Side-chain swaps in a nanobody against a chitin-binding protein

The surface this nanobody covers is a patch of short helices and loops on a chitin-binding type-2 domain-containing protein from Neoptera. A neighbouring tryptophan and phenylalanine give it a hydrophobic centre, with aspartates, amide side chains and more aromatic rings nearby.

Target sequence: MTSTRWTILTFGIFAILYFKWTVSQDAVDYPTYNTVPKGLSFTCASRPPGYYADPQAQCQVWHWCLPTGAMYSFLCPNGTVFNQQFRVCDWWFNVDCPASPDYYKVNDDLYKDQKGNYI

Starting nanobody: QLQLVESGGGLVQAGGSLRLSCTASGSTWNWGWFRQGPGKEREFVAFITGSSGAMYYADSVKGRFTISRDNAKNTLYLQMNSLKSEDTAVYYCAAKASTWSRDLVWGKGTRVTVSS

Co-folded model of the target and the binder:
């Protein structure tokens, strides 16, 4: 007997599923990448240094733009996407991924001192 | 405190349609539907994002269910067409009150039963 979130069974004339998650594998529109996909168009050029969600990768990918202009790209764990407003990986229901560019400005002072100079 | 009230559930034959409503007592941002079938854990159904208005659906309901919102009535809808017995569940409305809310607010649910 199990009500665990694991794999299904339903069968027979009056079969009742005990399983959660497998019947309700619940593929949402967010992709489950294993690696940072190739061909993303995001670039650090002409952007302040900081952390940037990539809406092209449904915000599961985010980019770290260094003050030097170098870029590193990362994946959020499956079931999470980069929340640009708070610069953390967050559950997808908490994020409006297509609106992420509206929050890119949270990076404007990230690498600046109190006088506005880059550090 | 944001409160959510679902309505529109009932008994319907397979292949039929129902429209669920969720009325909010205050502001909503990301807003959507979940369901819990007999002996199952709660699962995602559909949601609409608060700023961009993007709509997301579970694969099991794509093409059959349509989410929408009416801001004037502060109401979220779920139009459910081509209903199947596996759609039988308690349907819950859930929302974030704002972009900085940490928790989802949940309704009490409305029961949908699909008979063959």
């Amino acid at each position: 007997m199990t009500s665990t979130r694991w794999t299904i069974l339903t069968f027979g004339i009056f079969a009742i599923l005990y399983f959660k998650w497998t019947v309700s594998q619940d593929a949402v529109d967010y992709p489950t990448y294993n690696t940072v996909p190739k061909g993303l168009s995001f670039t650090c050029a002409s952007r302040p240094p900081g952390y940037y969600a990539d809406p092209q990768a449904q915000c599961q990918v985010w980019h770290w733009c260094l003050p030097t202009g170098a870029m590193y790209s990362f994946l959020c764990p499956n079931g999470t996407v980069f929340n640009q407003q708070f610069r953390v990986c967050d559950w997808w229901f908490n994020v409006d991924c297509p609106a992420s560019p509206d929050y890119y400005k949270v990076n404007d002072d990230l690498y600046k001192d109190q006088k506005g100079n880059y550090i | 405190q944001l409160q959510l009230v679902e309505s529109g559930g009932g008994l319907v034959q397979a292949g039929g349609s129902l429209r669920l409503s969720c009325t909010a007592s205050g502001s909503t941002w990301n807003w959507g539907w979940f369901r819990q079938g007999p002996g199952k854990e709660r699962e995602f159904v559909a949601f609409i994002t608060g700023s961009s208005g993007a709509m997301y659906y579970a694969d099991s309901v794509k093409g059959r269910f349509t989410i929408s919102r009416d801001n004037a009535k502060n109401t979220l809808y779920l139009q459910m067409n081509s209903l199947k017995s596996e759609d039988t569940a308690v349907y819950y409305c859930a929302a974030k009150a704002s972009t900085w809310s940490r928790d989802l607010v949940w309704g009490k649910g409305t029961r949908v039963t699909v008979s063959s």

All structures and binding outcomes here are computed, not measured. Residues are numbered sequentially along each chain, without an antibody numbering scheme.

At the start, binder Phe34, Phe44, Phe47 and Leu104 gather around target Trp92 and Phe93, while binder Trp29, Thr49, Ser51 and Ser52 meet target Asp96. Each variant is compared with the parent sequence, meaning the best design up to that point.

1. T99S brings a predicted gain. Binder Thr99 only grazes target Gln85, Phe86 and Tyr103, whereas serine hydrogen-bonds to Tyr103 and, through its backbone, to Gln85. Dropping the methyl group while keeping the hydroxyl may let the loop settle closer to these polar partners. The swap enters the parent sequence.

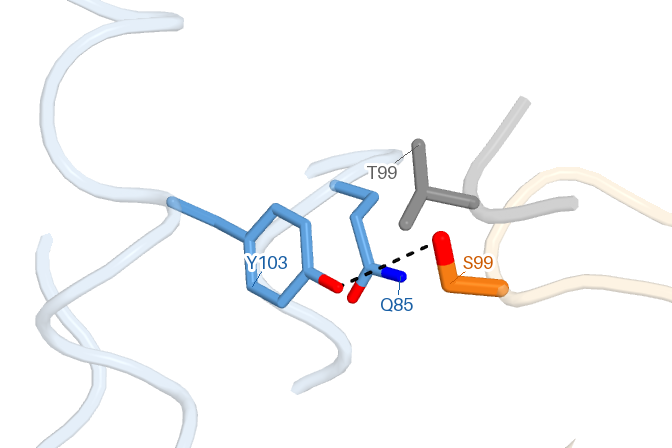
T99S beside target Gln85 and Tyr103, with the old side chain in gray, the new one in orange and target residues in blue. Dashes in these pictures mark polar contacts in a single prediction; the text follows the consensus of the predictions, so the two can differ.

2. With K96V, predicted affinity stays about level. Binder Lys96 rests against target Asn94 and hydrogen-bonds to its backbone; valine hardly reaches Asn94 or its neighbour Phe93. The binder shifts, gaining a salt bridge from its Arg102 to target Asp90 but losing the packing of its Phe34 against target Trp91 and Phe93. Such exchanges may cancel out, and the parent sequence is unchanged.

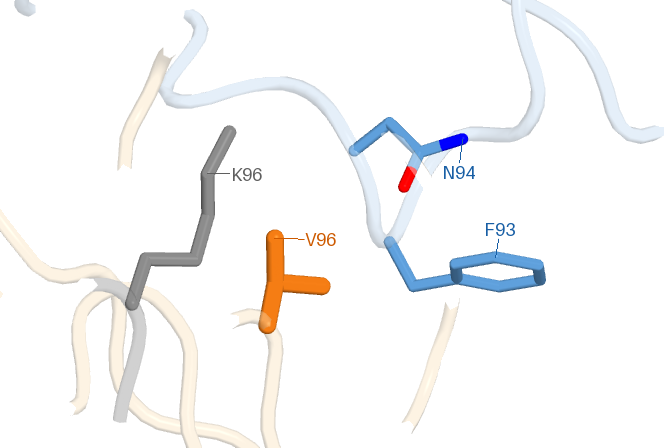
K96V with target Phe93 and Asn94.

3. Y56K makes little difference to predicted binding. Binder Tyr56 lies against target Tyr30, while lysine instead hydrogen-bonds to the backbone of target Asp29. The salt bridge from binder Lys62 to that aspartate disappears, so the added positive charge seems to trade contacts for no net benefit. Tyrosine stays.

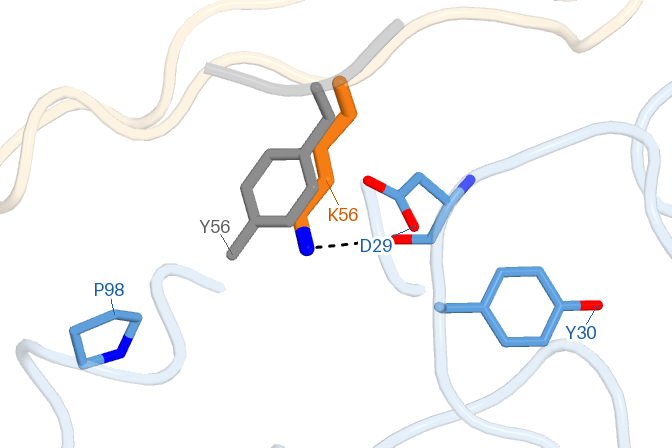
Y56K with target Asp29, Tyr30 and Pro98.

4. The G32Y variant is expected to be a weaker binder. Where glycine scarcely meets target Phe93, tyrosine presses against it and bonds to its backbone. However, binder Asn30 loses its hydrogen bonds to the backbone of target Phe93 and Val95, and binder Phe34 leaves target Trp91. The new ring probably displaces more useful contacts than it supplies.

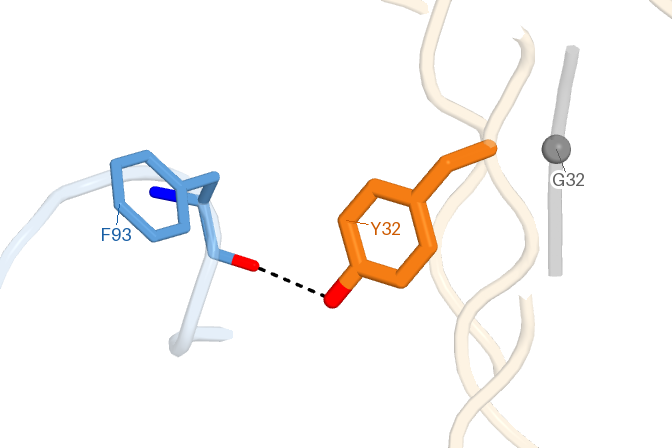
G32Y next to target Phe93.

5. L104F produces a large predicted loss. Binder Leu104 nestles against target Trp91 and Phe93, but the phenylalanine variant has no reliable placement on the target, leaving no new contacts to interpret. A rigid ring may fit this space poorly, even though its neighbours are aromatic too.

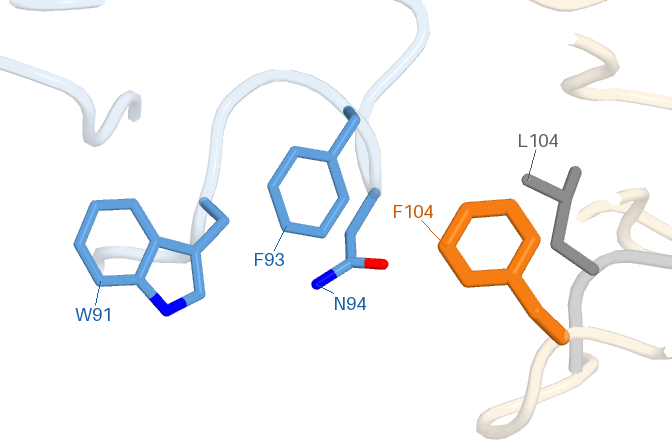
L104F with target Trp91, Phe93 and Asn94.

6. After K96H, the modelled interface deteriorates sharply. Histidine still touches and hydrogen-bonds to target Asn94, though lysine's bond to the backbone is gone. The binder moves, and despite some new contacts, its Phe34 parts from target Trp91 and Phe93 and its Trp100 from target Phe86. Making room for a ring here may disturb the surrounding aromatic packing.

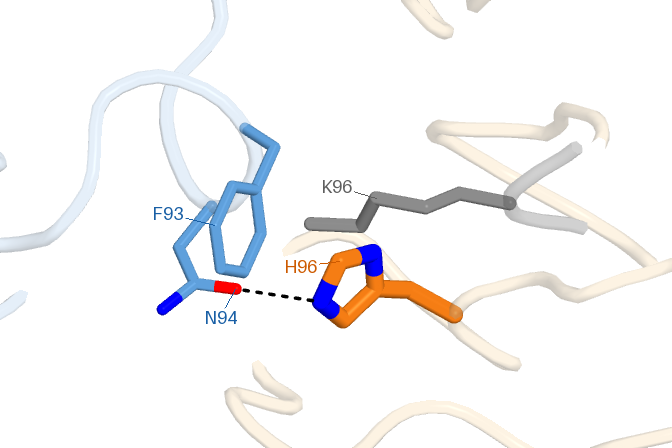
K96H alongside target Phe93 and Asn94.

7. Predicted affinity falls steeply with N30S. Binder Asn30 hydrogen-bonds to the backbone of target Phe93 and Val95, and with serine no dependable bound arrangement emerges. Serine is polar too, but it is shorter and lacks the amide, so it probably cannot span the same backbone groups.

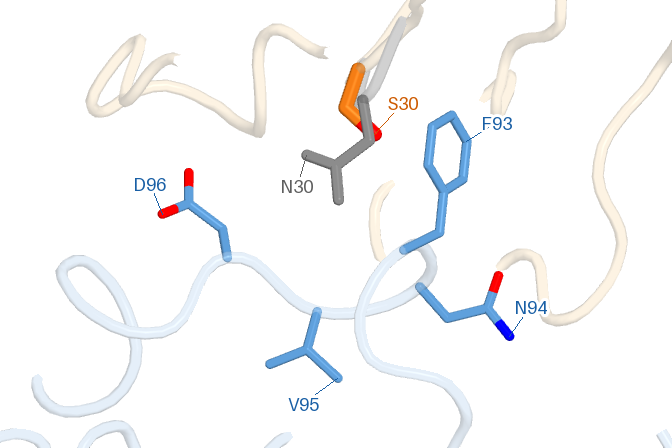
The N30S variant laid onto the earlier design's pose, with target Phe93, Asn94, Val95 and Asp96.

8. L104Y gives a predicted loss. Tyrosine keeps leucine's contact with target Phe93 and adds a hydrogen bond to its backbone, but gives up target Trp91. The binder also shifts, pulling its Phe34 off both residues. As with phenylalanine, a ring seems awkward here, though the hydroxyl's bond may soften the penalty.

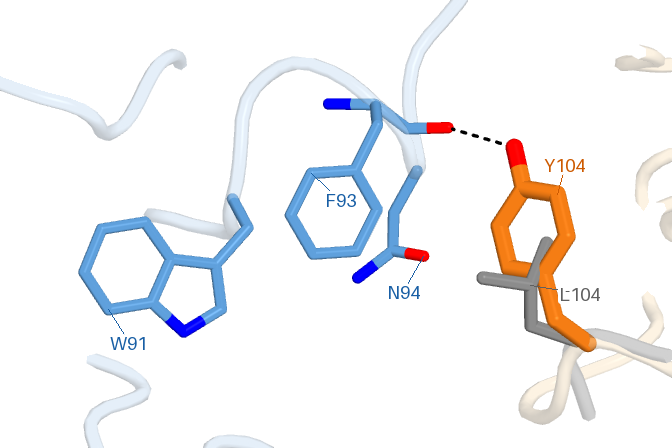
L104Y near target Trp91, Phe93 and Asn94.

9. The modelled interface deteriorates with G53L. Glycine only brushes target Asp96, whereas leucine reaches target Pro98. Binder Gly50 and Ser51 gain hydrogen bonds to Asp96, but binder Ser52 loses its hold on both target residues. Glycine's flexibility may permit a loop shape that serves better than this rearranged one.

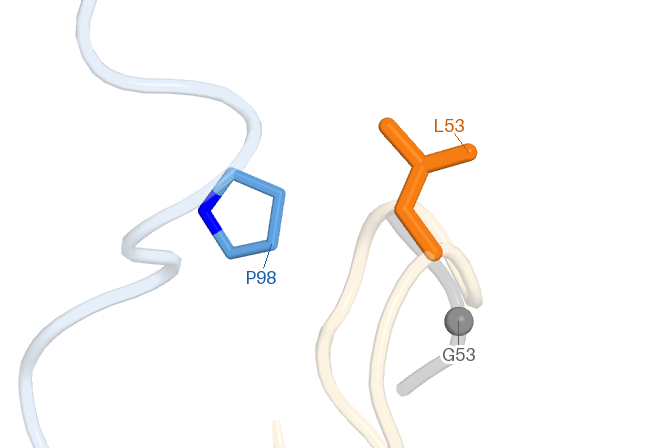
G53L beside target Pro98.

10. W29L is expected to make a weaker binder. The broad ring of binder Trp29 lies against target Asp96, while leucine finds no lasting contact. The binder changes position, and its Thr49 also loses its packing and hydrogen bond with Asp96. Tryptophan may therefore help organise the whole group around that aspartate.

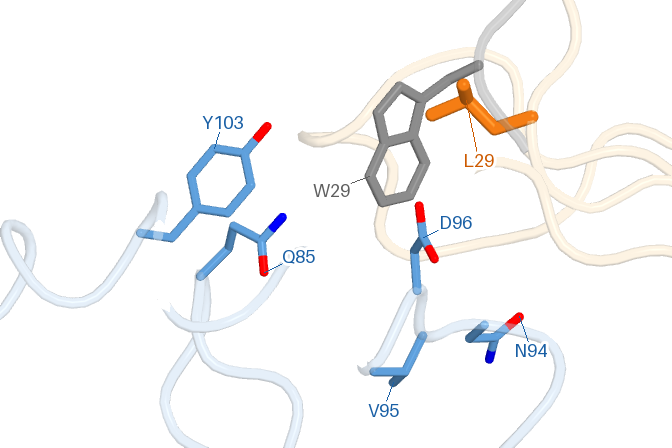
W29L with target Gln85, Asn94, Val95, Asp96 and Tyr103.

11. Predicted affinity rises with L104I. Isoleucine sits against target Trp91 and Phe93 just as leucine does, and binder Lys96 loses its hydrogen bond to the backbone of target Asn94. These contacts do not explain the gain, although branching nearer the backbone could give a snugger fit. The parent sequence now carries T99S and L104I.

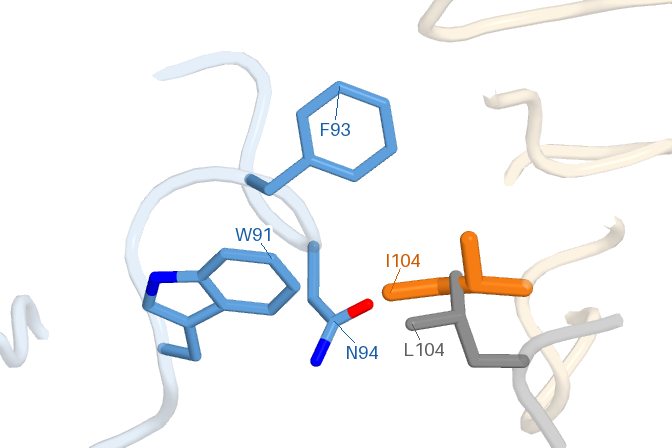
L104I with target Trp91, Phe93 and Asn94.

12. T49S leads to a large predicted loss. Binder Thr49 both hydrogen-bonds to target Asp96 and packs against it, while the serine variant cannot be placed with confidence. Since the hydroxyl survives the swap, threonine's methyl group may be what matters, filling space or holding the hydroxyl towards the carboxylate.

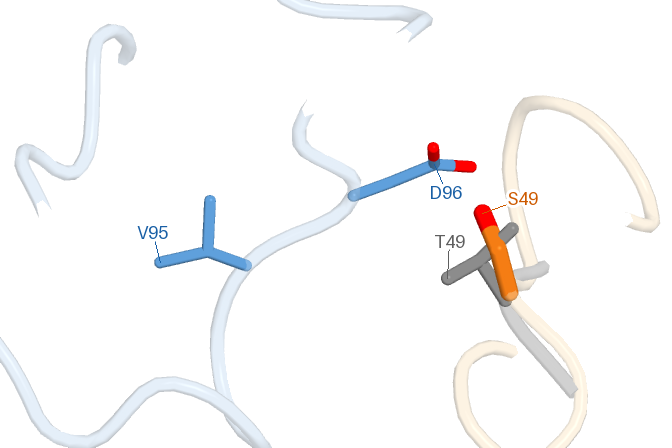
The T49S variant laid onto the earlier design's pose, with target Val95 and Asp96.

13. The G50K variant is expected to be a much weaker binder. Like glycine, lysine makes only marginal contact with target Asp96, forming no salt bridge despite its opposite charge. Binder Trp29 meanwhile loses its packing against that aspartate. A side chain here may strain the loop without offering anything in return.

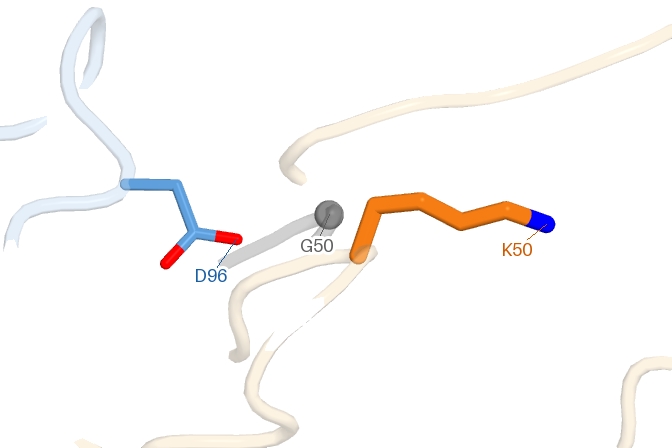
G50K near target Asp96, with the old binder laid onto the new pose.

14. W31T leaves predicted affinity essentially unchanged. Both tryptophan and threonine merely skim target Phe93, although binder Lys96 picks up a contact with it. Tolerance of so large a size change suggests that this side chain contributes little to the interface. The swap is not carried forward.

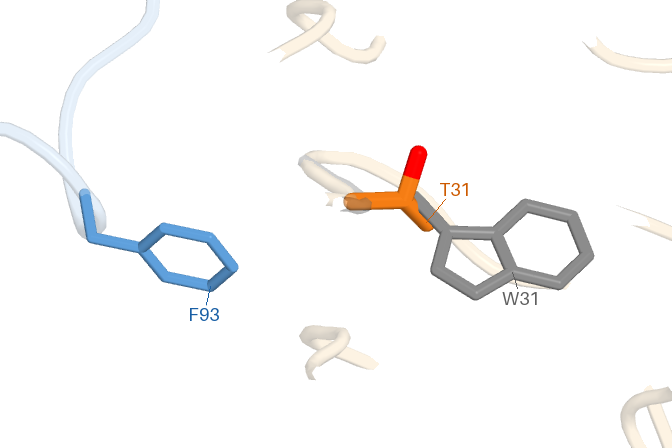
W31T near target Phe93, with the old binder laid onto the new pose.

15. K96V, now in a parent sequence containing Ile104, yields a predicted gain. Lysine's contact with target Asn94 gives way to valine's with target Phe93, a natural hydrophobic pairing. Binder Arg102 forms a salt bridge with target Asp90, binder Ser99 settles against target Tyr103, and binder Trp100 exchanges target Phe86 for Val106. The same swap is neutral alongside Leu104, perhaps because lysine there still has a hydrogen bond to lose and valine falls short of Phe93. Val96 joins the parent sequence.

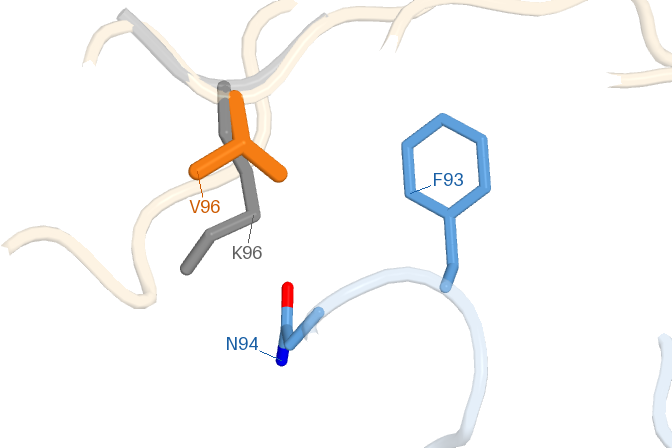
K96V by target Phe93 and Asn94, with the old binder laid onto the new pose.

16. When W29L is made in this updated parent sequence, predicted affinity falls sharply. The swap again removes the ring that covers target Asp96, and this time no trustworthy complex results. The swaps accumulated elsewhere apparently do not relieve the need for binder Trp29.

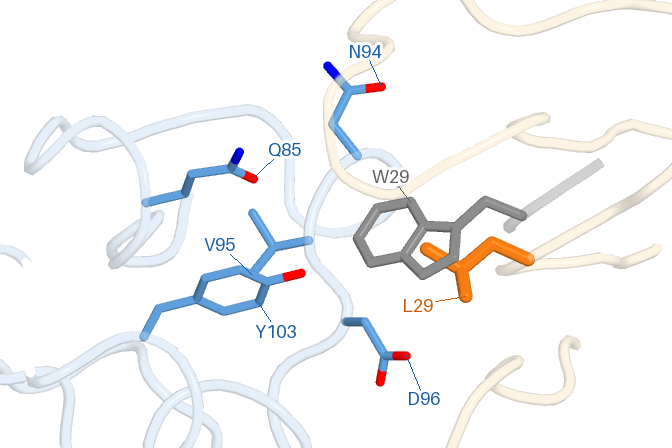
W29L among target Gln85, Asn94, Val95, Asp96 and Tyr103.

17. With G50N, the modelled interface deteriorates severely. Asparagine, like glycine, stays at the fringe of target Asp96, and binder Trp29 gains a contact with target Tyr103, so the contacts do not account for the loss. Taken with G50K, the result suggests that the loop needs glycine's small size or backbone freedom.

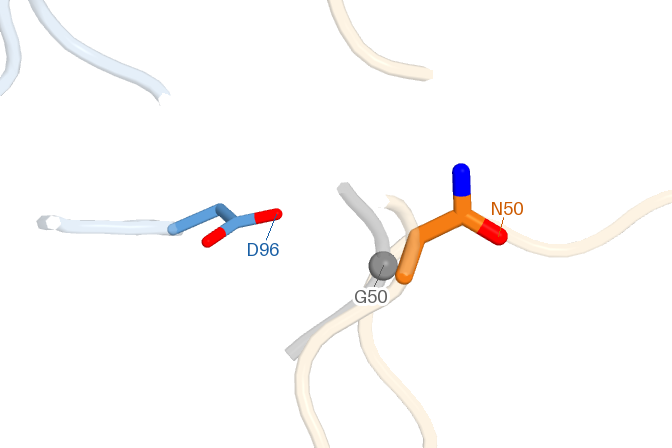
G50N near target Asp96, with the old binder laid onto the new pose.

18. V96I is expected to bind about as well as the parent sequence. Isoleucine retains valine's contact with target Phe93 and also reaches target Asn94, while binder Phe34 meets target Val23. The extra carbon seems to be accommodated without a clear benefit, and valine remains.

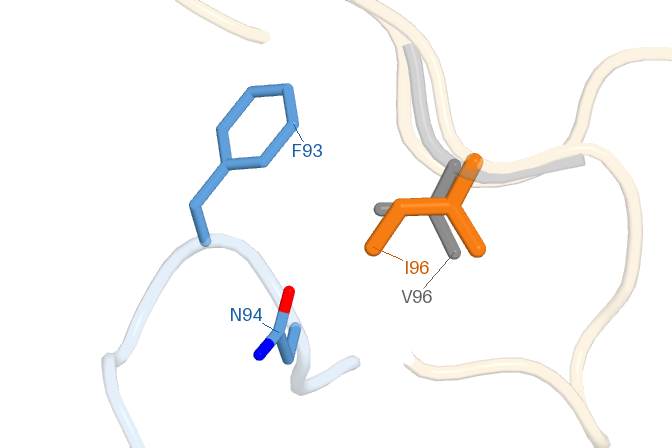
V96I with target Phe93 and Asn94.

19. S52Y results in a predicted loss. Binder Ser52 hydrogen-bonds to target Asp96 through both backbone and side chain, and touches target Pro98. Tyrosine preserves the backbone bond and the proline contact and adds target Ala99, but the side-chain bond goes. The extra packing probably cannot replace a hydroxyl well placed beside a carboxylate, so serine stays.

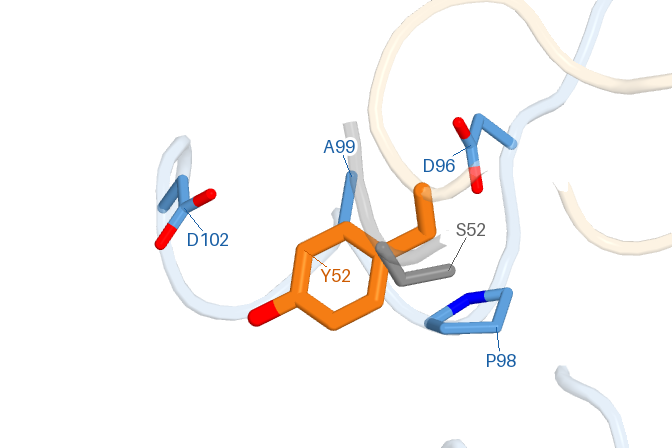
S52Y with target Asp96, Pro98, Ala99 and Asp102.

The best design in the series combines T99S, L104I and K96V. It is expected to be a much stronger binder than the starting nanobody, and its interface is modelled with confidence.

Final nanobody: QLQLVESGGGLVQAGGSLRLSCTASGSTWNWGWFRQGPGKEREFVAFITGSSGAMYYADSVKGRFTISRDNAKNTLYLQMNSLKSEDTAVYYCAAVASSWSRDIVWGKGTRVTVSS

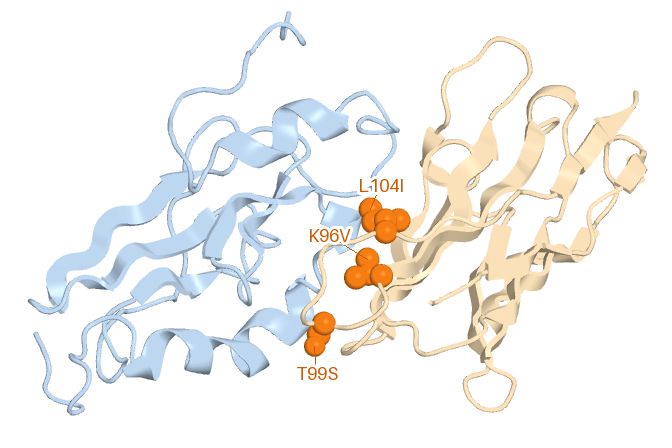
The whole final complex, with the target in pale blue, the binder in pale orange and side chains that differ from the start as orange spheres.

At the target's aromatic centre of Trp91, Trp92 and Phe93, the predictions favor compact, branched hydrophobic side chains alongside binder Phe34, Phe44 and Phe47. That means isoleucine at binder position 104 and, once it is present, valine or isoleucine at 96. Every ring tried at those two positions lowers predicted affinity.

Around target Asp96, they favor precise polar geometry: binder Thr49 and Ser52 supplying hydroxyls, Trp29 providing cover, and Asn30 bonding to the adjacent target backbone. Towards target Gln85 and Tyr103, serine is preferred over threonine at binder position 99. Binder Lys62 and Arg102 pair with target Asp29 and Asp90 in the final model, though no swap tests them directly.

The predictions argue against trimming binder positions 29, 30 and 49, enlarging 52, or replacing the glycines at 32, 50 and 53 with larger residues. On this surface, they favor side chains that fit closely while leaving their neighbours' packing and hydrogen bonds largely intact.